# Reworking a Small Binder Against a Bacterial Phosphoribosyltransferase Domain

The target was a phosphoribosyltransferase domain-containing protein from Micromonosporaceae, and the binder was a 67-residue miniprotein. Every structure and every binding outcome described here was computed; nothing was measured in a laboratory.

Target sequence: MTSRTAQRTFTHRRVLRLTAHAYEQAVNLLAREVTNRIGPIEAIIGIANGGVPLSHSLAARLDARVLRVDAQHNPTDTIYTQATGHVTLDLRPLTTVLRDTRLLGNVLLVDDICGTGATIDALYPRLIPYLWAGSVVHTAVLCRNTGADYNPHLWIWDTDDWVHFPWEAPLPIATPVEDLAVPDTAQHH

Starting binder sequence: MIKRIDFIYVETKNGRYTVALLETDDDGGRTIIEEYTDLTEEEVKKLKEELESEGYEVTEYKIKIPF

Predicted structure:
């Protein structure tokens, strides 16, 4: 079967839980990999909402400015819900901060999950007017869903089920969970 | 290997365009290698045709001015 539209893969066996401790370790790992493979970062652009905590955690380690863009897939975000494929983007949080300036250097787009890649694909061309020639756009996420057709530059986990992040509301008590263990190295493109 | 280039253009004022060219490296980084400003629509078409004649696989993105 040839897939024309990527969809997130959920096995429905358990929720993959990212504990606060594992998150901290994963951010340290991801920041080290960014430094080693890319170098200095001029700006980190967090894709809201899930990418915002990660963008601030990474910026603290990388000494980079933080910018934000908003993205919406559909009006309902229920566990295991597939995205509609339609992405509504709002760049005003970024353009309000930049005004009439443009970025020069390495720019890192971050999100918590790369589900299908649709958000990154929609966002990428719209950022270019705000970058000077010579700038490079990179991507990093914590989790790449195994159903994605897109590989970020850097990611930590390949995931095949729902991921619960430490900033989210607690899971129902009877939820089957598996805690994510931080690997020795990040995965890369 | 096919040479690939992203061709991103936006109308910046009536009948005038800015074009940015980007190449993707082996690690997935996308570099803005050139920018052309104040082109007419005919100049945009000519630039794309020139790239294609040089053997580039051109992926075209037409974008709107952000709000």

The starting design laid its third strand alongside a target strand. Binder Arg30 and Ile32 shared backbone hydrogen bonds with target Val137 and with Gly134 and Ser135. Beside this pairing, binder Ile8, Leu22, Tyr61 and Ile63 covered a mostly greasy patch around target Tyr124, Pro125, Ile128 and Pro129. Polar contacts lay around it: binder Asp6 hydrogen-bonded to target Tyr124, Glu35 formed a salt bridge with Arg102, and Asp27 rested against His153.

Each step changed the parent sequence, meaning the best design so far. A mutation was carried forward only if its predicted binding beat the parent's.

## Step 1: I8V

Ile8, on the binder's first strand, touched target Tyr124, Pro125 and Ile128. The mutation kept a greasy side chain but made it smaller.

With I8V made, binding to the target was predicted to be much poorer, so Ile8 stayed. The model gave no dependable placement for the variant, and so no new contacts to read. Valine probably filled this greasy patch less completely.

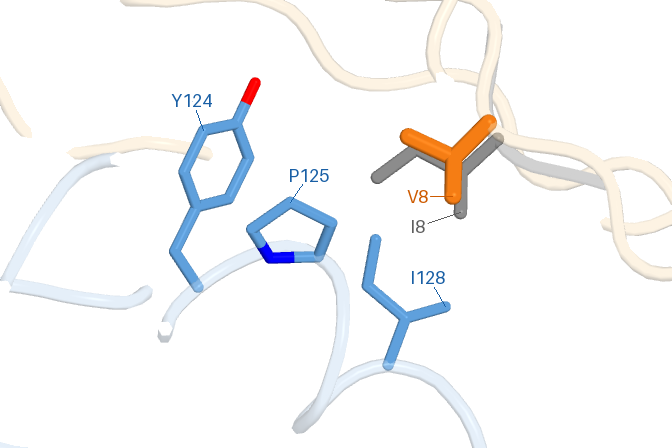
I8V in close-up, with the old side chain in gray, the new one in orange and target Tyr124, Pro125 and Ile128 in blue. Each close-up shows one of several predicted models, with close polar atoms joined by dashes; the text follows the consensus of the predictions, so the two can differ.

## Step 2: P66E

Pro66 sat in the binder's C-terminal tail, only grazing target Tyr130. The mutation put a flexible, negatively charged side chain there.

For the P66E variant, we would expect binding to be far weaker than the parent sequence's, and Pro66 was kept. The variant could not be placed reliably. So slight a contact does not explain so large a predicted loss.

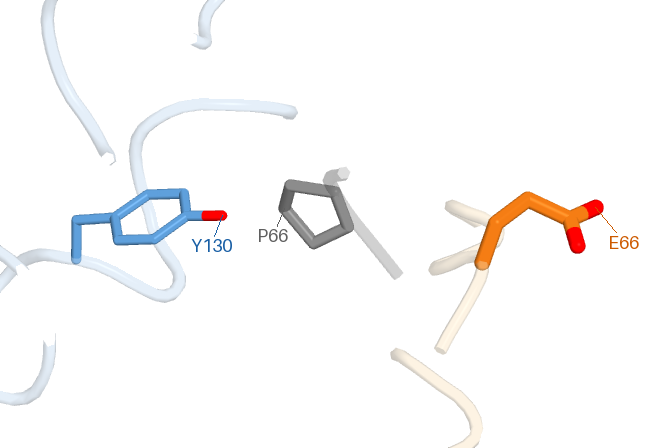
P66E in close-up, laid onto the earlier design's pose, with target Tyr130.

## Step 3: D27R

Asp27, in a binder loop, lay against target His153. The mutation replaced its negative charge with a longer, positively charged side chain.

Logged D27R. Predicted affinity for the target: greatly worsened. Asp27 remained in the parent sequence. No trustworthy arrangement emerged, but an acidic side chain may simply suit a histidine neighbor better than a basic one.

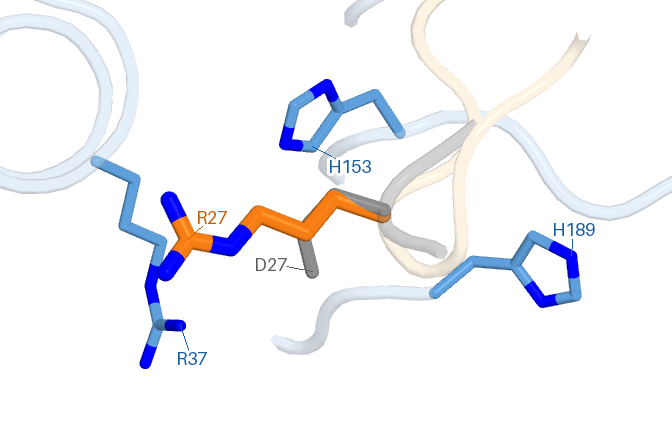
D27R in close-up, with target Arg37, His153 and His189.

## Step 4: D27K

The same loop residue, Asp27, with the same contact to target His153, was next changed to lysine, another long, positively charged side chain.

If D27K was made, binding was likely to be much poorer, according to the prediction, and the parent sequence was unchanged. Again the model settled on no clear interface. The result matched that of arginine, which fits the idea that positive charge was unwelcome here.

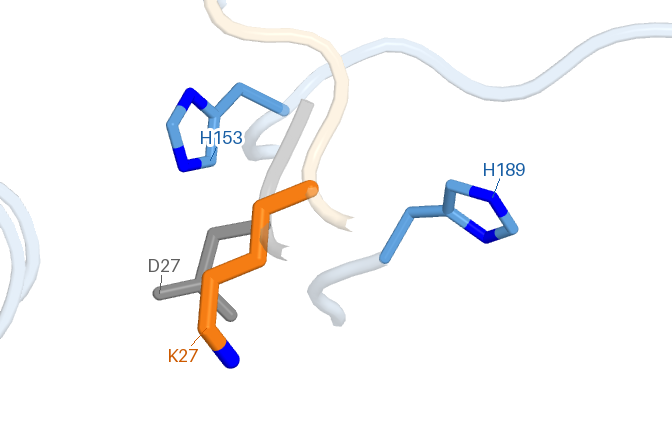
D27K in close-up, with target His153 and His189.

## Step 5: E35R

Glu35, on the binder's third strand, formed a salt bridge with target Arg102. The mutation reversed its charge.

For E35R, binding was expected to be far weaker than the parent sequence's, so Glu35 stayed. The variant had no reliable modelled interface. The likely reason is electrostatic: an attraction between opposite charges became two positive charges facing each other.

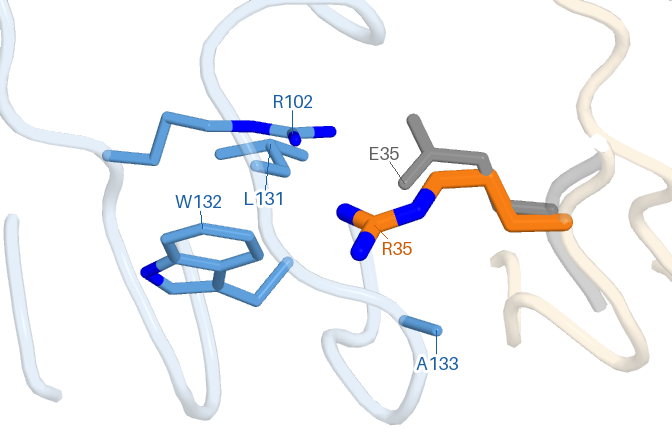
E35R in close-up, laid onto the earlier design's pose, with target Arg102, Leu131, Trp132 and Ala133.

## Step 6: F67Y

Phe67, the binder's last residue, made no steady contact with the target. The mutation added a single hydroxyl group to its aromatic ring.

Logged F67Y. Predicted affinity for the target: greatly worsened. Phe67 was retained. The model could not position the variant with confidence, and with no contact to lose, the interface offers no explanation.

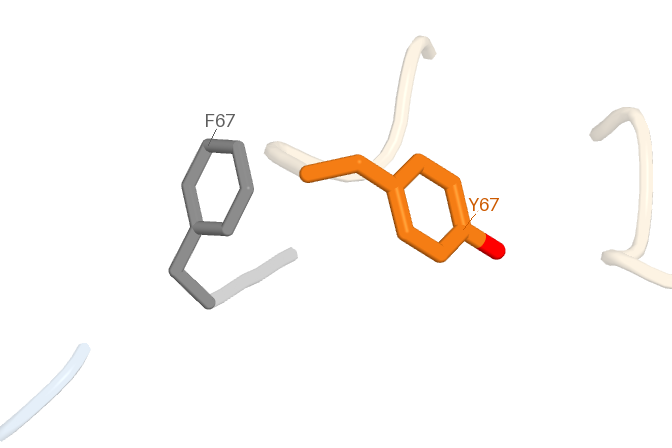
F67Y in close-up, laid onto the earlier design's pose, where no target residue is close enough to be drawn.

## Step 7: D6E

Asp6, on the binder's first strand, both hydrogen-bonded to target Tyr124 and rested against it. The mutation kept the negative charge but lengthened the side chain.

With D6E in place, predicted binding to the target was much poorer, and Asp6 was kept. No firm placement was obtained. Since the charge was the same, the extra length was probably what fitted badly beside the tyrosine.

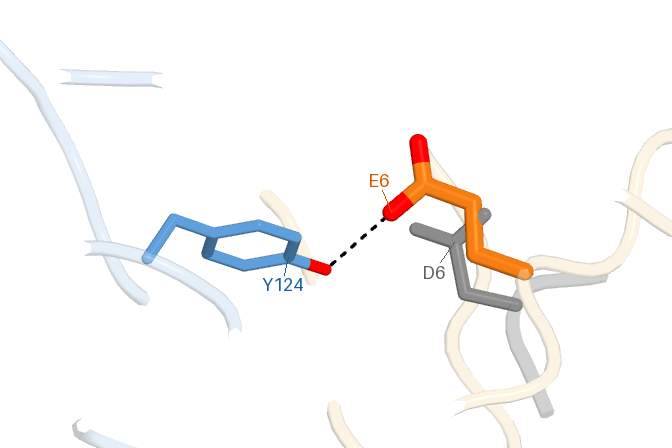
D6E in close-up, with target Tyr124.

## Step 8: D27R and E35D

Two binder residues changed together. Asp27, beside target His153, became arginine, while Glu35, the salt-bridge partner of target Arg102, became the shorter but still acidic aspartate.

For the D27R and E35D variant, we would expect binding far weaker than the parent sequence's; neither mutation was carried forward. The model produced no dependable interface. D27R had already fared as badly alone, so this pair says little about E35D itself.

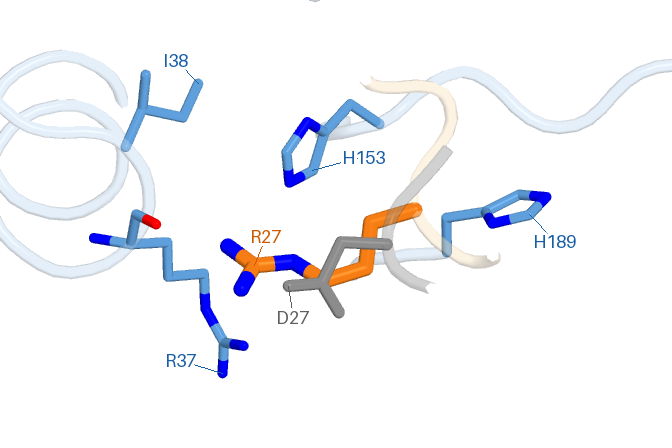
D27R in close-up, laid onto the earlier design's pose, with target Arg37, Ile38, His153 and His189.

## Step 9: I63V

Ile63, on the binder's fourth strand, touched target Pro125 and Pro129. The mutation trimmed this greasy side chain slightly.

Logged I63V. Predicted affinity for the target: improved. Val63 joined the parent sequence. It kept the contact with Pro125 but lost the one with Pro129, so the contact list does not account for the gain. A smaller side chain may have fitted more comfortably against the proline.

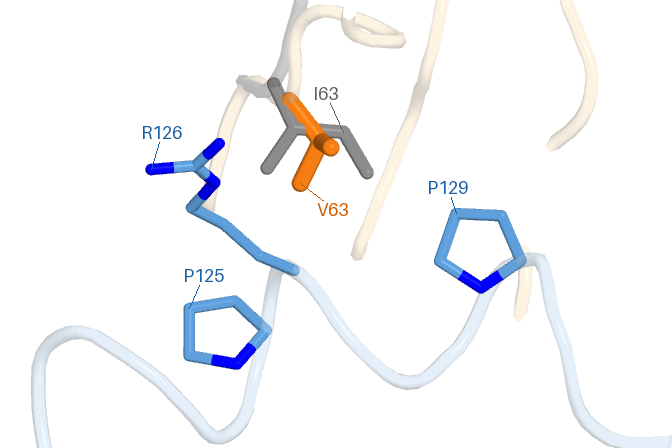
I63V in close-up, with target Pro125, Arg126 and Pro129.

## Step 10: R30W

Arg30, on the binder's third strand, lay against target Tyr124 and shared a backbone hydrogen bond with Val137. The mutation exchanged a charged chain for a bulky aromatic one.

If R30W was made in this parent sequence, binding was predicted to be much poorer, so Arg30 stayed. The model found no convincing placement. Tryptophan's bulk may have been hard to accommodate among the existing neighbors.

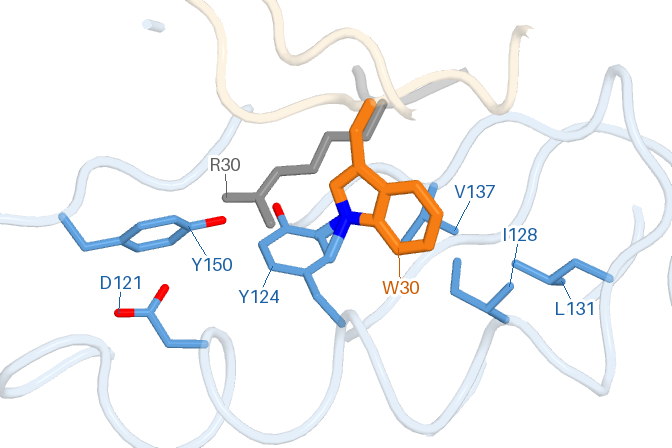
R30W in close-up, with target Asp121, Tyr124, Ile128, Leu131, Val137 and Tyr150.

## Step 11: A20H and R30W

Ala20, on the binder's second strand, only brushed target Ile128; here it became histidine. In the same variant Arg30, which touched target Tyr124 and paired through its backbone with Val137, became tryptophan.

For the A20H and R30W variant, binding was expected to be far weaker than the parent sequence's, and both mutations were dropped. There was again no reliable interface. Adding His20 did not rescue Trp30, though this pair alone could not show how histidine would behave by itself.

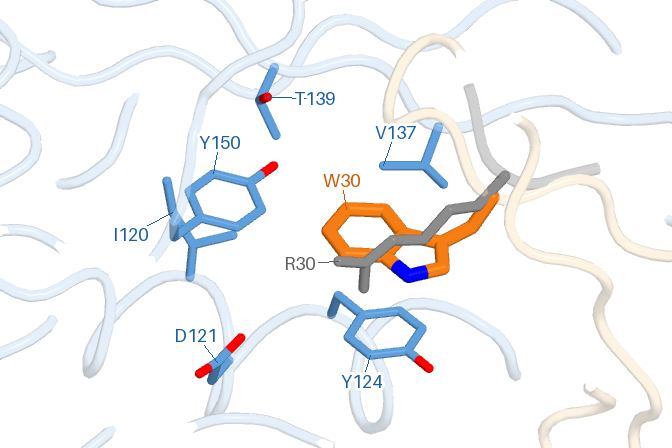
R30W in close-up, with target Ile120, Asp121, Tyr124, Val137, Thr139 and Tyr150.

## Step 12: A20H

Ala20, with its faint contact to target Ile128, was now changed to histidine on its own, with Arg30 left in place.

Logged A20H. Predicted affinity for the target: improved. His20 entered the parent sequence. It rested firmly against Ile128, where alanine had hardly reached. The larger, aromatic side chain probably covered more of the target's greasy surface.

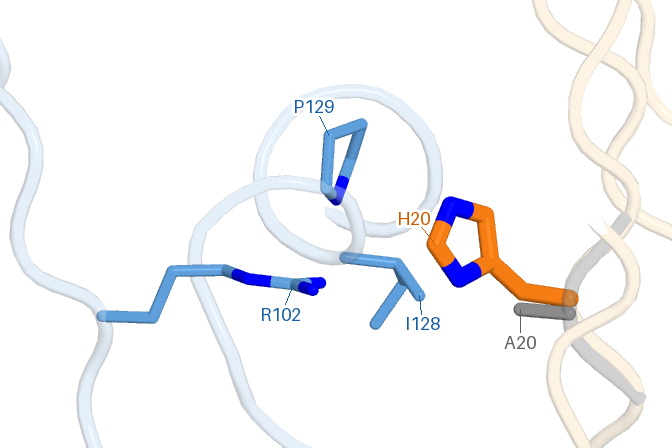
A20H in close-up, with target Arg102, Ile128 and Pro129.

## Step 13: G29E

Gly29, on the binder's third strand, lay close to target Val136, Val137, His138 and His153, with only light contact. The mutation gave this bare position a long, charged side chain.

With G29E made, binding to the target was predicted to be much poorer, and Gly29 was kept. The variant had no dependable placement. A bulky, charged group was probably a poor fit in a tight spot beside two valines.

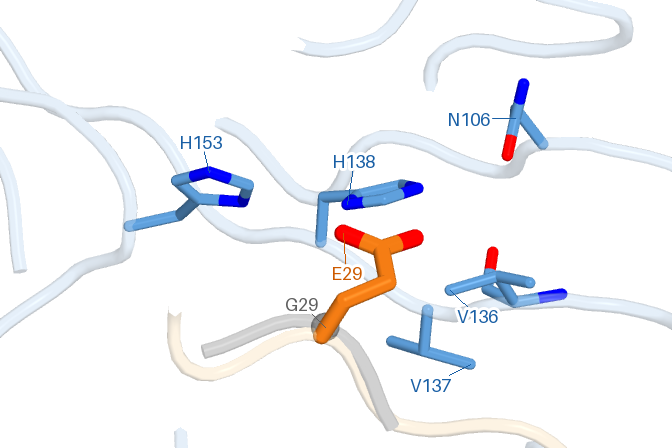
G29E in close-up, laid onto the earlier design's pose, with target Asn106, Val136, Val137, His138 and His153.

## Step 14: L22V and R30W

Leu22, on the binder's second strand, touched target Tyr124 and Ile128; it became the smaller valine. Arg30, against Tyr124 and backbone-paired with Val137, became tryptophan.

For the L22V and R30W variant, we would expect binding stronger than the parent sequence's, and both mutations were carried forward. Val22 kept both of its contacts. Trp30 kept the backbone pairing and reached target Leu109, Ile120, Tyr124, Val137 and Thr139. His20 also gained Pro129, and Ile32 gained Ser135. Step 11 had the same sequence except for Leu22, so Trp30 appeared to need the smaller valine, perhaps for room. L22V was never tried alone, so the gain belongs to the pair.

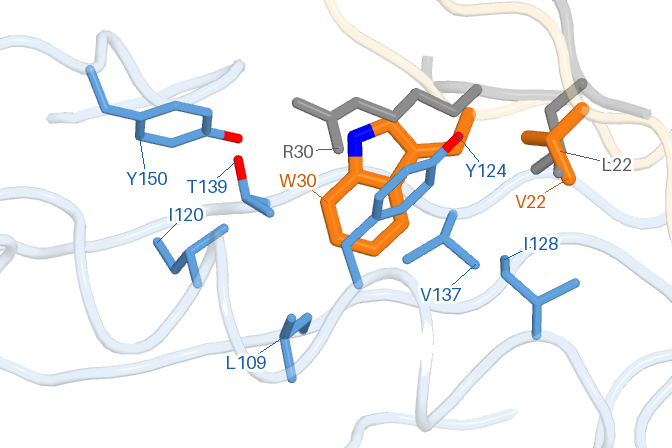
R30W and L22V in close-up, with target Leu109, Ile120, Tyr124, Ile128, Val137, Thr139 and Tyr150.

## Step 15: I32H

Ile32, on the binder's third strand, touched target Ile128, Leu131, Ala133 and Ser135, and its backbone paired with Gly134 and Ser135. The mutation replaced a greasy side chain with a more polar ring.

Logged I32H. Predicted affinity for the target: greatly worsened. Ile32 stayed. The model offered no reliable interface. Histidine's polarity was probably a poor match for these largely greasy neighbors.

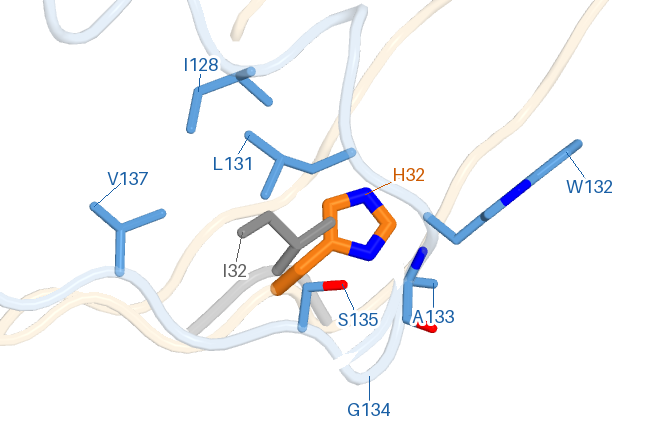
I32H in close-up, laid onto the earlier design's pose, with target Ile128, Leu131, Trp132, Ala133, Gly134, Ser135 and Val137.

## Step 16: D27R

Asp27 was revisited in the newer parent sequence, where it rested against target His153 and its backbone hydrogen-bonded to the same residue. The mutation again brought in arginine.

If D27R was made here, binding was likely to be poorer by the model's estimate, though the drop was less drastic than before. Asp27 was kept. This time there was an interface to read: Arg27 had moved to His189, and Trp30 had lost Ile120 and Thr139 while gaining Leu127. Binder Thr24 also gained Tyr124. Positive charge near the histidines remained the likeliest problem.

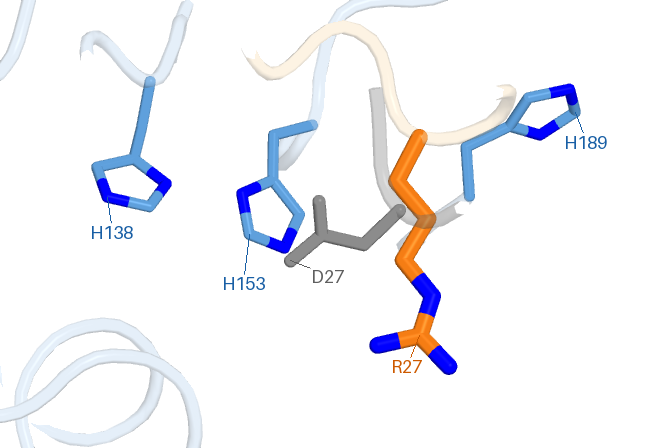
D27R in close-up, with target His138, His153 and His189.

## Step 17: D25G

Asp25, at the end of the binder's second strand, made only faint contact with target Val136. The mutation removed its side chain.

For the D25G variant, binding was expected to be weaker than the parent sequence's, so Asp25 stayed. Gly25 had no steady target contact. Asp27 and Gly28 gained backbone hydrogen bonds to His189, but Trp30 lost Thr139. These mixed changes do not clearly explain the result; glycine's added flexibility may have contributed.

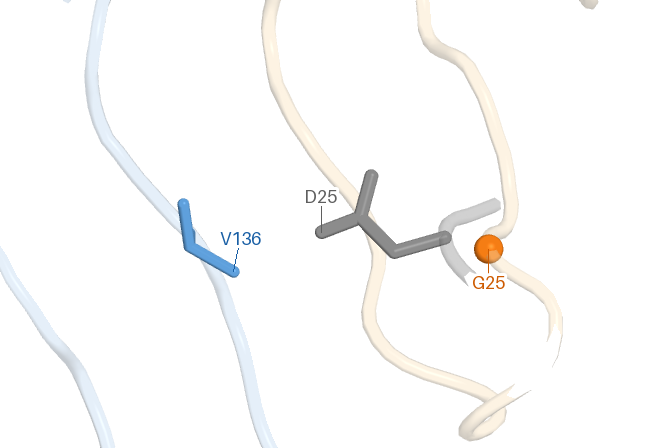
D25G in close-up, with target Val136.

## The final design

The best design overall was the parent sequence left by step 14, carrying I63V, A20H, L22V and R30W. Its binding was predicted to be far stronger than the starting design's, with a confidently modelled interface.

Final binder sequence: MIKRIDFIYVETKNGRYTVHLVETDDDGGWTIIEEYTDLTEEEVKKLKEELESEGYEVTEYKVKIPF

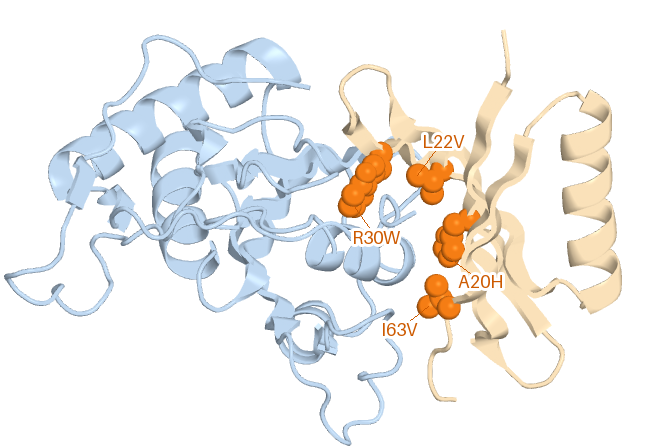
The whole final complex, with the target in pale blue, the binder in pale orange and the side chains that differ from the start as orange spheres.

## What this target wants from a binder

The predictions favored a greasy, well-fitted center with selected charges around it. Binder position 32 called for isoleucine rather than histidine against target Ile128, Leu131 and Ala133. Size mattered position by position: isoleucine was favored over valine at 8, yet valine over isoleucine at 63. Histidine was favored over alanine at 20, where it covered Ile128.

At position 30, a large aromatic side chain was favored only alongside valine at 22. Tryptophan failed in both predictions that kept Leu22, so these two positions are best considered together.

Around this center, the predictions favored aspartate at 6 beside Tyr124, and a negative rather than positive side chain at 35 facing Arg102. They also favored aspartate at 27 near His153, where arginine and lysine both did worse. Glycine was preferred to glutamate at 29, and aspartate to glycine at 25. The tail, Pro66 and Phe67, was best left alone, although its contacts do not show why.

What to avoid, then, is positive charge near Arg102 or the histidines, polar groups in the greasy center, and bulk without room made for it.